Biochemist: How does a binder grip a surface that mixes small hydrophobic patches, exposed backbone and acidic side chains? Our target is an archaeal PemK/MazF family toxin from a type II toxin-antitoxin system.

Target: MADEPAFERGHVIWHDGLFKTTARPWFVLSDDGHPFHGEEYLVAGVTTTQRPDAIELSETGWVVGGLPEPSYVSPWFVTTLKHADIDQGIGMVTDDLSATVCETVRTYLS

Starting 71-residue minibinder: SEVEEVLELLERVEELYPKDKKVKLLARIIYNQIDQQRGGKSLGKKQGVEVFKRQLARSKKALREYLEAAQ

This is the structural model for those sequences.
């Protein structure tokens, strides 16, 4: 039985990246429908830069956890991360906010 | 203190849901927050006291909802 639970859609996680200046939080987009769920995740980048169409991780949008500064999901900044490369979970957002992020990413794909 | 209250609530939730994967993830988030505030390794920018208080309040609310659901 797996001893380490998979992250779920709506989690915000930390990944250091190759350089310290590229370290950032990431928003988990995928769920157990991903063919490698638990080992790999589709994620969107999180930054402190407010840009058009970026989605605010508002105070009321957090269920647990949070970030030290106002932060925004960049729904165009999508990649894959391996579970082994994730340093830790930072928090989880509401289902409503999660749906907004995922729907926005989807509009860029179709 | 607020930290002690959150830890007491978390212990109760973990006792009620010892194998629940969602509770395990939530617990890891809460423990990491507290560790970082008590001088643990920071991830990126260090949090201020007011940010930490808001995070504790969220944790308390989430844990109470788990306890209510068990009734």
């Amino acid at each position: 039985m797996a001893d380490e639970p998979a992250f779920e859609r709506g989690h915000v996680i930390w990944h250091d990246g190759l350089f310290k200046t590229t370290a950032r939080p990431w928003f988990v987009l995928s769920d157990d429908g991903h063919p490698f769920h638990g080992e790999e995740y589709l994620v969107a980048g999180v930054t402190t830069t407010q840009r058009p169409d970026a989605i605010e991780l508002s105070e009321t949008g957090w269920v647990v956890g949070g970030l030290p500064e106002p932060s925004y999901v960049s729904p165009w900044f999508v990649t894959t991360l391996k579970h082994a490369d994730i340093d830790q979970g930072i928090g989880m957002v509401t289902d409503d906010l999660s749906a907004t992020v995922c729907e926005t990413v989807r509009t860029y794909l179709s | 203190s607020e930290v002690e209250e959150v830890l007491e609530l978390l212990e109760r939730v973990e006792e009620l849901y010892p194998k629940d994967k969602k509770v395990k993830l939530l617990a890891r988030i809460i423990y990491n927050q507290i560790d970082q505030q008590r001088g643990g390794k920071s991830l990126g920018k260090k949090q201020g006291v007011e940010v930490f208080k808001r995070q504790l309040a969220r944790s308390k609310k989430a844990l109470r909802e788990y306890l209510e659901a068990a009734q």

Structural biologist: All structures and outcomes here are computed, not measured. The binder meets the target through helix 2, helix 3 and the loop between them. Residues are the binder's unless we say "target".

Biochemist: Take L26E/R54P. L26 in helix 2 grazes target M92, and R54 in helix 3 salt-bridges target E59. Is predicted binding stronger or weaker?

Structural biologist: Much weaker. E26 meets target V64, while P54 hardly reaches target E59. Charge against a hydrophobic patch and proline within a helix are both plausible costs.

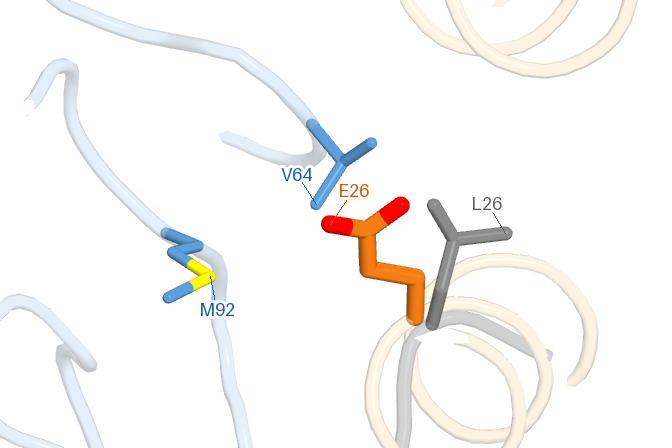
L26E beside target V64 and M92, with the old side chain gray, the new one orange and target residues blue. Here and below, any dashes link polar atoms that lie close in one sampled model; the description keeps to bonds found in a majority of the models.

Biochemist: In R28S/K45D, R28 in helix 2 brushes target E4 and P5, and loop residue K45 salt-bridges target E69. What is the net effect?

Structural biologist: A large predicted loss. Neither replacement holds a contact, and Q36 and Q47 lose theirs. Aspartate probably suits the acidic partner poorly.

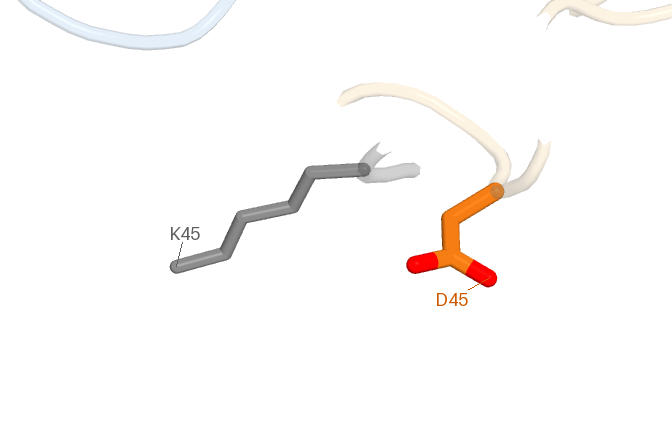
K45D, with the old binder overlaid on the new pose and no target residue near enough to draw.

Biochemist: N32 in helix 2 hydrogen-bonds target Q88. R58 in helix 3 engages target E59, W62 and the G65 backbone. What is the likely effect of N32F/R58M?

Structural biologist: A large predicted loss, with no reliable pose. Both replacements remove polar groups, which may explain it.

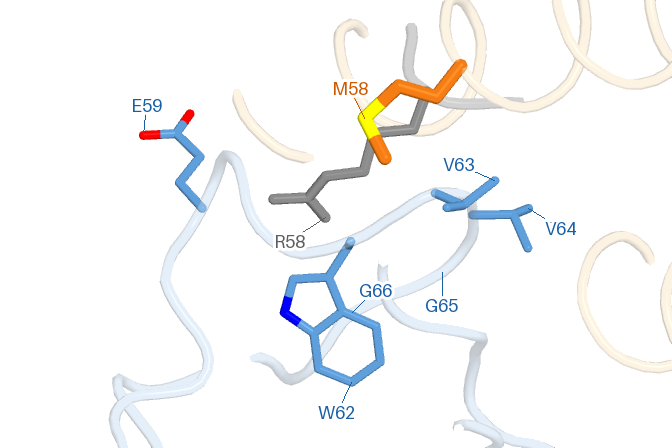
R58M near target E59, W62 and G65.

Biochemist: I29F/R58K also changes I29 in helix 2, which rests on target V64, I90 and G91. Does it retain less predicted affinity?

Structural biologist: Yes, far less. F29 reaches target H11 and M92 but leaves target V64, and K58 bonds to the backbone of target E59 and W62. I30, Q36 and L43 lose contacts, perhaps because the ring displaces the helix.

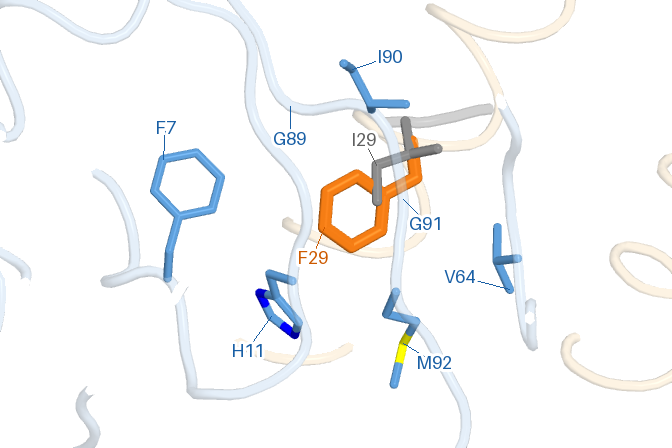
I29F among target H11, V64, I90 and M92.

Biochemist: Consider K21S/K22R in helix 2. K21 lies against target P5, while K22 has no stable partner. Stronger or weaker?

Structural biologist: Stronger in the prediction, making this the current lead. S21 only skims target P5 and E8, but R22 salt-bridges target E8. That may outweigh a lost Q36 hydrogen bond, though neither substitution is isolated.

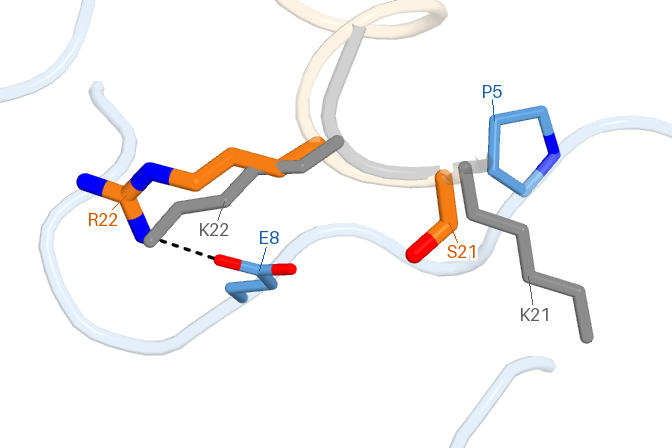
K21S/K22R beside target P5 and E8.

Biochemist: In helix 2, L25 contacts target P5, F7 and H11, and L26 now contacts target V64 and M92. What is the net effect of L25I/L26S/N32T/K45I, which also replaces partners of target Q88 and E69?

Structural biologist: A predicted loss. I25 keeps its partners and I45 finds target W14, P68 and I90, but S26 leaves target M92 and T32 scarcely reaches target Q88. The new packing apparently cannot repay those losses and the missing K45 salt bridge.

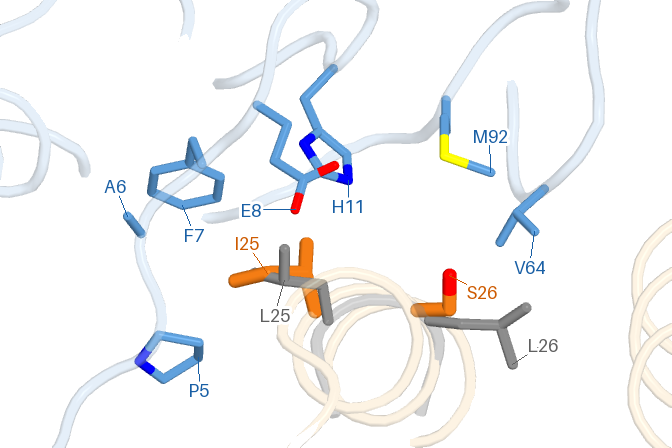
L25I/L26S near target P5, F7, H11, V64 and M92.

Biochemist: What is expected of L26I/L43V? L26 sits on target V64 and M92, and loop residue L43 on target W14 and Q88.

Structural biologist: A predicted gain, so both carry forward. Each keeps its partners, while R22 adds target M92 and Q36 regains its bond to target Q88. The beta-branched side chains may seat the binder better.

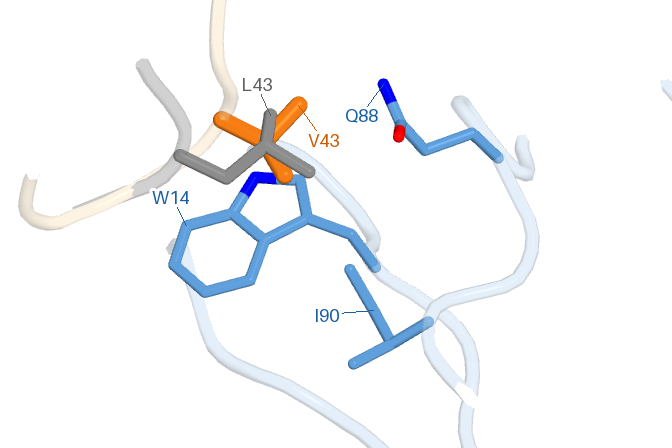
L43V beside target W14, Q88 and I90.

Biochemist: Now R28G/Y31R/Q47M/Q55N. R28 currently salt-bridges target E4, Y31 in helix 2 has no lasting contact, loop residue Q47 touches target P68, and Q55 in helix 3 engages target G65 and G66. Is predicted affinity lower?

Structural biologist: No, higher, and this becomes the current lead. M47 covers target L67 and P68, and R58 adds target V63 and V64. G28 and R31 hold no contacts, and N55 keeps only target G65. Added hydrophobic packing plausibly compensates, but no single substitution can claim the gain.

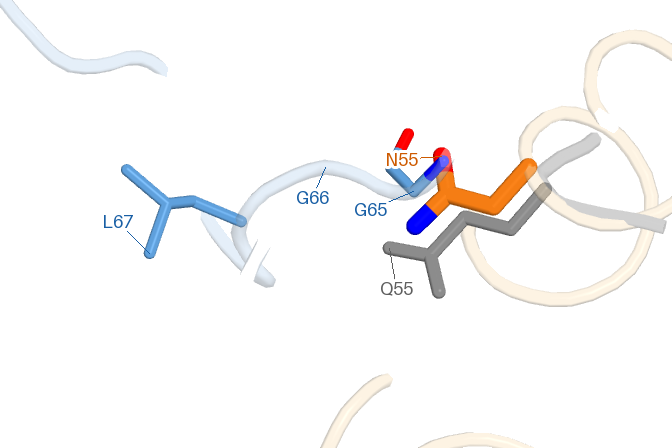
Q55N alongside target G65, G66 and L67.

Biochemist: M47D/R54Y replaces that methionine and an arginine paired with target E59. Stronger or weaker?

Structural biologist: Much weaker, as modelled, with no dependable placement. Putting charge by a nonpolar patch while removing a salt bridge could be responsible.

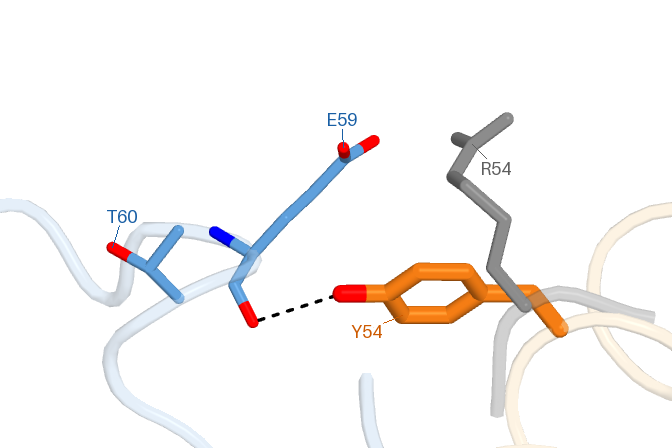
R54Y near target E59 and T60.

Biochemist: S21K/Q37F/M47Q/N55Q restores three starting residues, at positions facing target P5, P68 and G65, and changes the unengaged Q37 in helix 2. The net effect?

Structural biologist: A computed loss. K21 regains target P5 and Q55 regains target G66, while F37 finds no partner. Q47 lacks methionine's contact with target L67, which may be the cost.

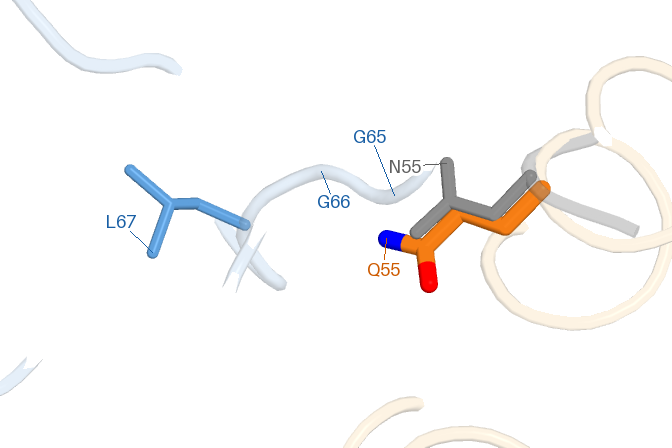
N55Q alongside target G65, G66 and L67.

Biochemist: Q36 in helix 2 bonds to target Q88, and K45 pairs with target E69. What is Q36H/K45H likely to do?

Structural biologist: Reduce predicted binding. H36 has no steady partner, H45 just brushes target P68, and M47 leaves target L67. Histidine, mostly neutral and less flexible, probably cannot reproduce either polar interaction.

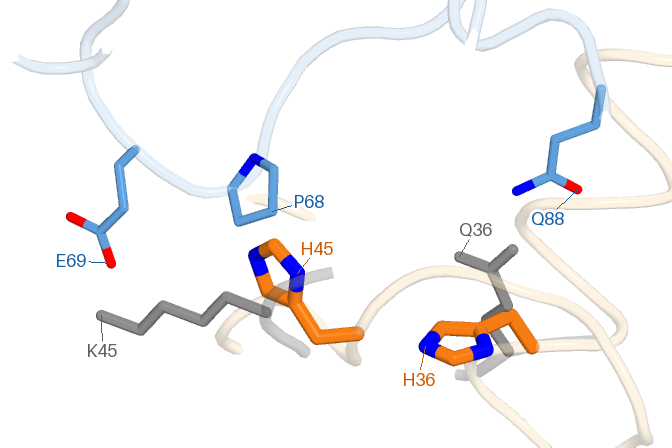
Q36H/K45H with target P68, E69 and Q88.

Biochemist: L25 now nestles among target P5, F7, E8 and H11. R58 bonds to the backbone of target E59 and G65, lying across target W62 through V64. Does L25F/R58N retain less predicted affinity?

Structural biologist: Yes, much less. F25 shifts toward target G89 and G91, R22 loses its salt bridge, and N58 makes only glancing contacts. The ring seems too bulky and the asparagine too short.

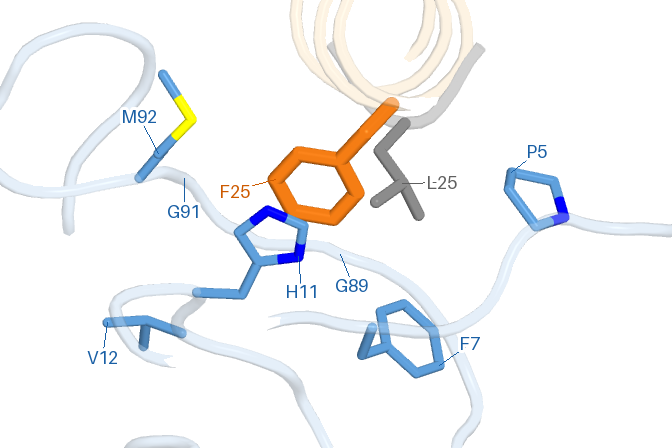
L25F among target F7, H11, G89 and G91.

Biochemist: Consider Q33T/V43F/N55Y/S59A. Q33 in helix 2 bonds to the backbone of target G66 and I90, and S59 in helix 3 to that of target G65. V43 touches target W14 and Q88, and N55 touches target G65. Stronger or weaker?

Structural biologist: Weaker, by prediction. F43 adds target D87 and Y55 bonds to the backbone of target G66 and L67, but T33 and A59 lose their hydrogen bonds, and I30 and M47 their packing. The new contacts appear to be a poor exchange.

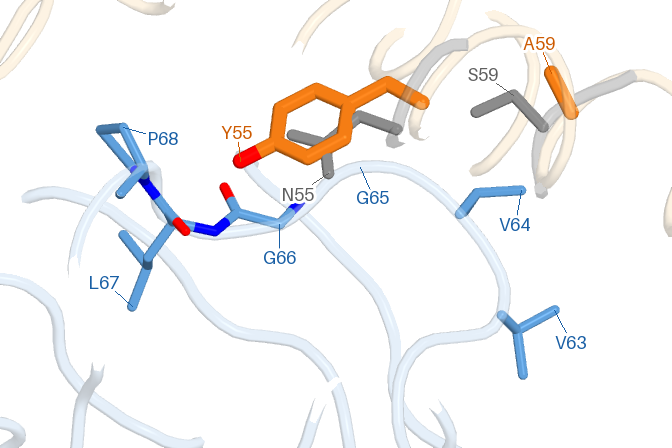
N55Y/S59A along target V63 through P68.

Biochemist: I26 and I30 in helix 2 share target V64. In helix 3, V51 grazes target L67 and P68, and A62 grazes target V63 and V64. What is the net effect of I26E/I30Q/V51I/A62D?

Structural biologist: A large predicted loss, without a trustworthy pose. Three polar replacements around target V64 would probably be costly to strip of water.

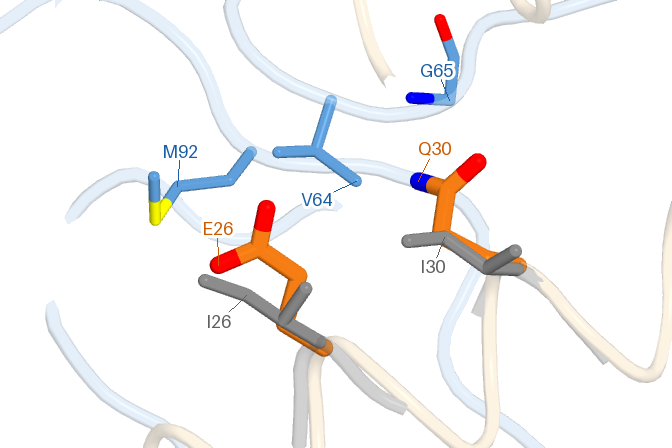
I26E/I30Q overlaid on the earlier pose, near target V64, G65 and M92.

Biochemist: And the likely effect of I30L/S59K, changing those partners of target V64 and G65?

Structural biologist: A steep fall in predicted binding, again with uncertain placement. Lysine may not fit where serine meets backbone, but there are no contacts to confirm that.

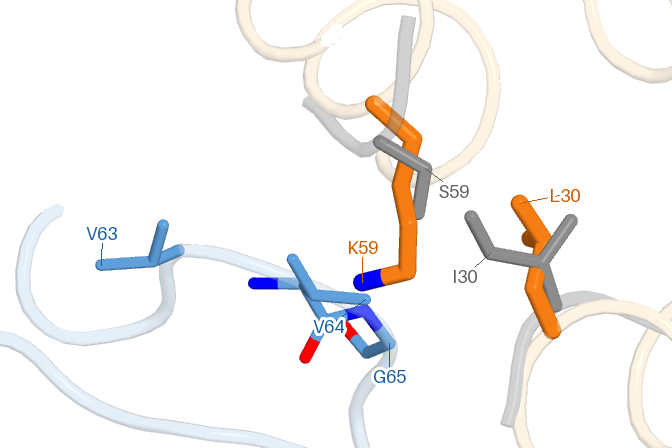
I30L/S59K overlaid on the earlier pose, beside target V63, V64 and G65.

Biochemist: S21D/R22N/M47V/R58H alters two residues by target E8, the methionine on target L67 and P68, and the arginine spanning target E59 to G65. Is less affinity expected?

Structural biologist: Yes, far less, and no pose is convincing. Losing both arginines while adding an acid likely matches this acidic site badly.

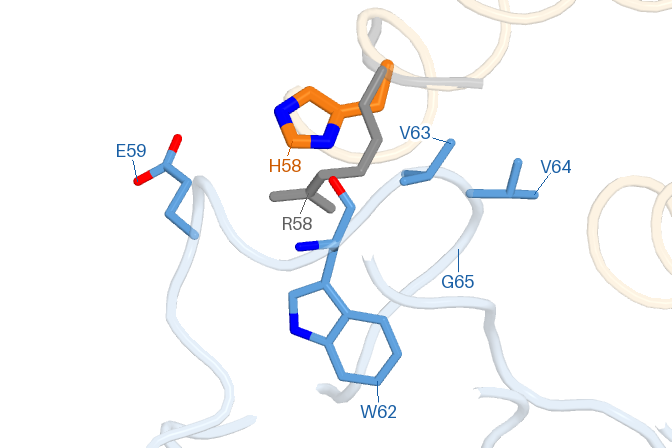
R58H overlaid on the earlier pose, near target E59, W62 and G65.

Biochemist: In N32D/Q36R/G44D/A62L, N32 and Q36 contact target Q88, loop residue G44 skims target W14, and A62 skims target V63 and V64. Stronger or weaker?

Structural biologist: Far weaker in the prediction, although D32 keeps its partner, R36 salt-bridges target D87 and L62 packs more closely. D44 also sits near target D87, and repulsion may explain why V43 and K45 lose packing.

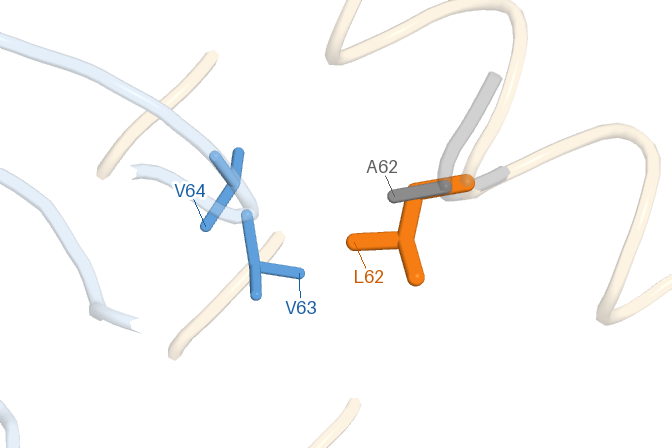
A62L beside target V63 and V64.

Biochemist: L25Y/R58M revisits the leucine by target F7 and the arginine across target W62. What is the net effect?

Structural biologist: A large computed loss. Y25 bonds to the backbone of target V12 and G91, but R22 loses target E8 and M58 hardly engages. This resembles L25F/R58N, suggesting that a ring at 25, the missing arginine, or both disturb the fit.

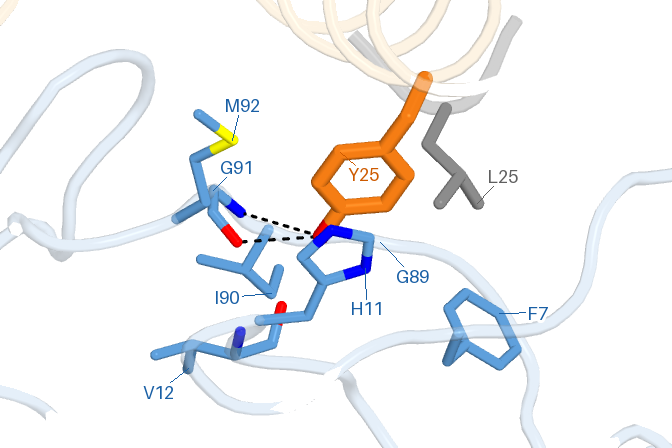
L25Y among target F7, H11, V12 and G91.

Biochemist: K24 in helix 2 touches target P5, I30 touches target V64, and R54 and R58 both engage target E59. What is likely for K24R/I30V/R54T/R58K?

Structural biologist: A predicted loss. R24 adds a backbone bond to target D3, and T54 and K58 still reach target E59. However, V30 only grazes target V64 and K58 gives up target W62 through G65, so reduced coverage probably contributes.

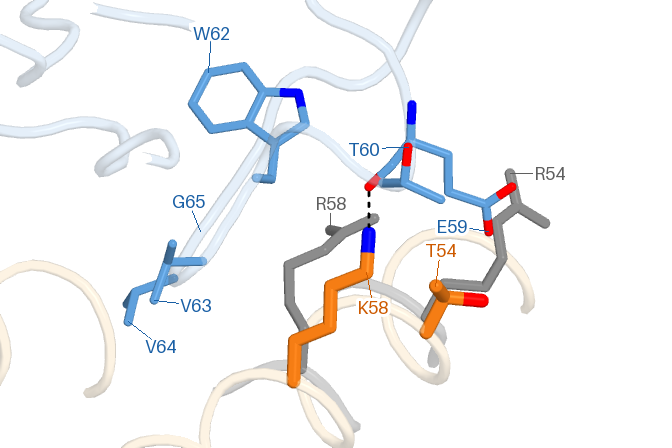
R54T/R58K near target E59, W62 and G65.

Biochemist: Which mutant is best overall?

Structural biologist: The current lead, K21S/K22R/L26I/R28G/Y31R/L43V/Q47M/Q55N. It is predicted to bind far better than the start, with a confidently modelled interface.

Its sequence: SEVEEVLELLERVEELYPKDSRVKLIAGIIRNQIDQQRGGKSVGKKMGVEVFKRNLARSKKALREYLEAAQ

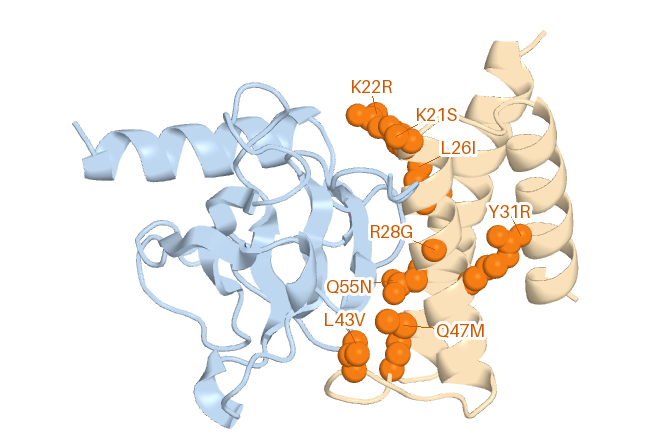
The final complex, with the target pale blue, the binder pale orange and side chains that differ from the start as orange spheres.

Biochemist: What does this target want from a binder?

Structural biologist: The substitutions come in groups, so individual roles are inferred. The predictions favor an aliphatic face on helix 2, with L25 by target F7 and H11, and I26, I29 and I30 around target V64. In the loop, they favor compact V43 on target W14 and flexible, nonpolar M47 on target L67 and P68.

Around that core, they favor positive R22, K45 and R54 opposite target E8, E69 and E59, neutral Q33 and S59 bonding to target backbone, and Q36 bonding to target Q88. R58 combines packing with backbone bonds, and every mutant replacing it fares worse, even with lysine.

They disfavor aromatic rings at 25 and 29, polar residues against target V64, acids in the loop, and new contacts gained at the expense of established ones.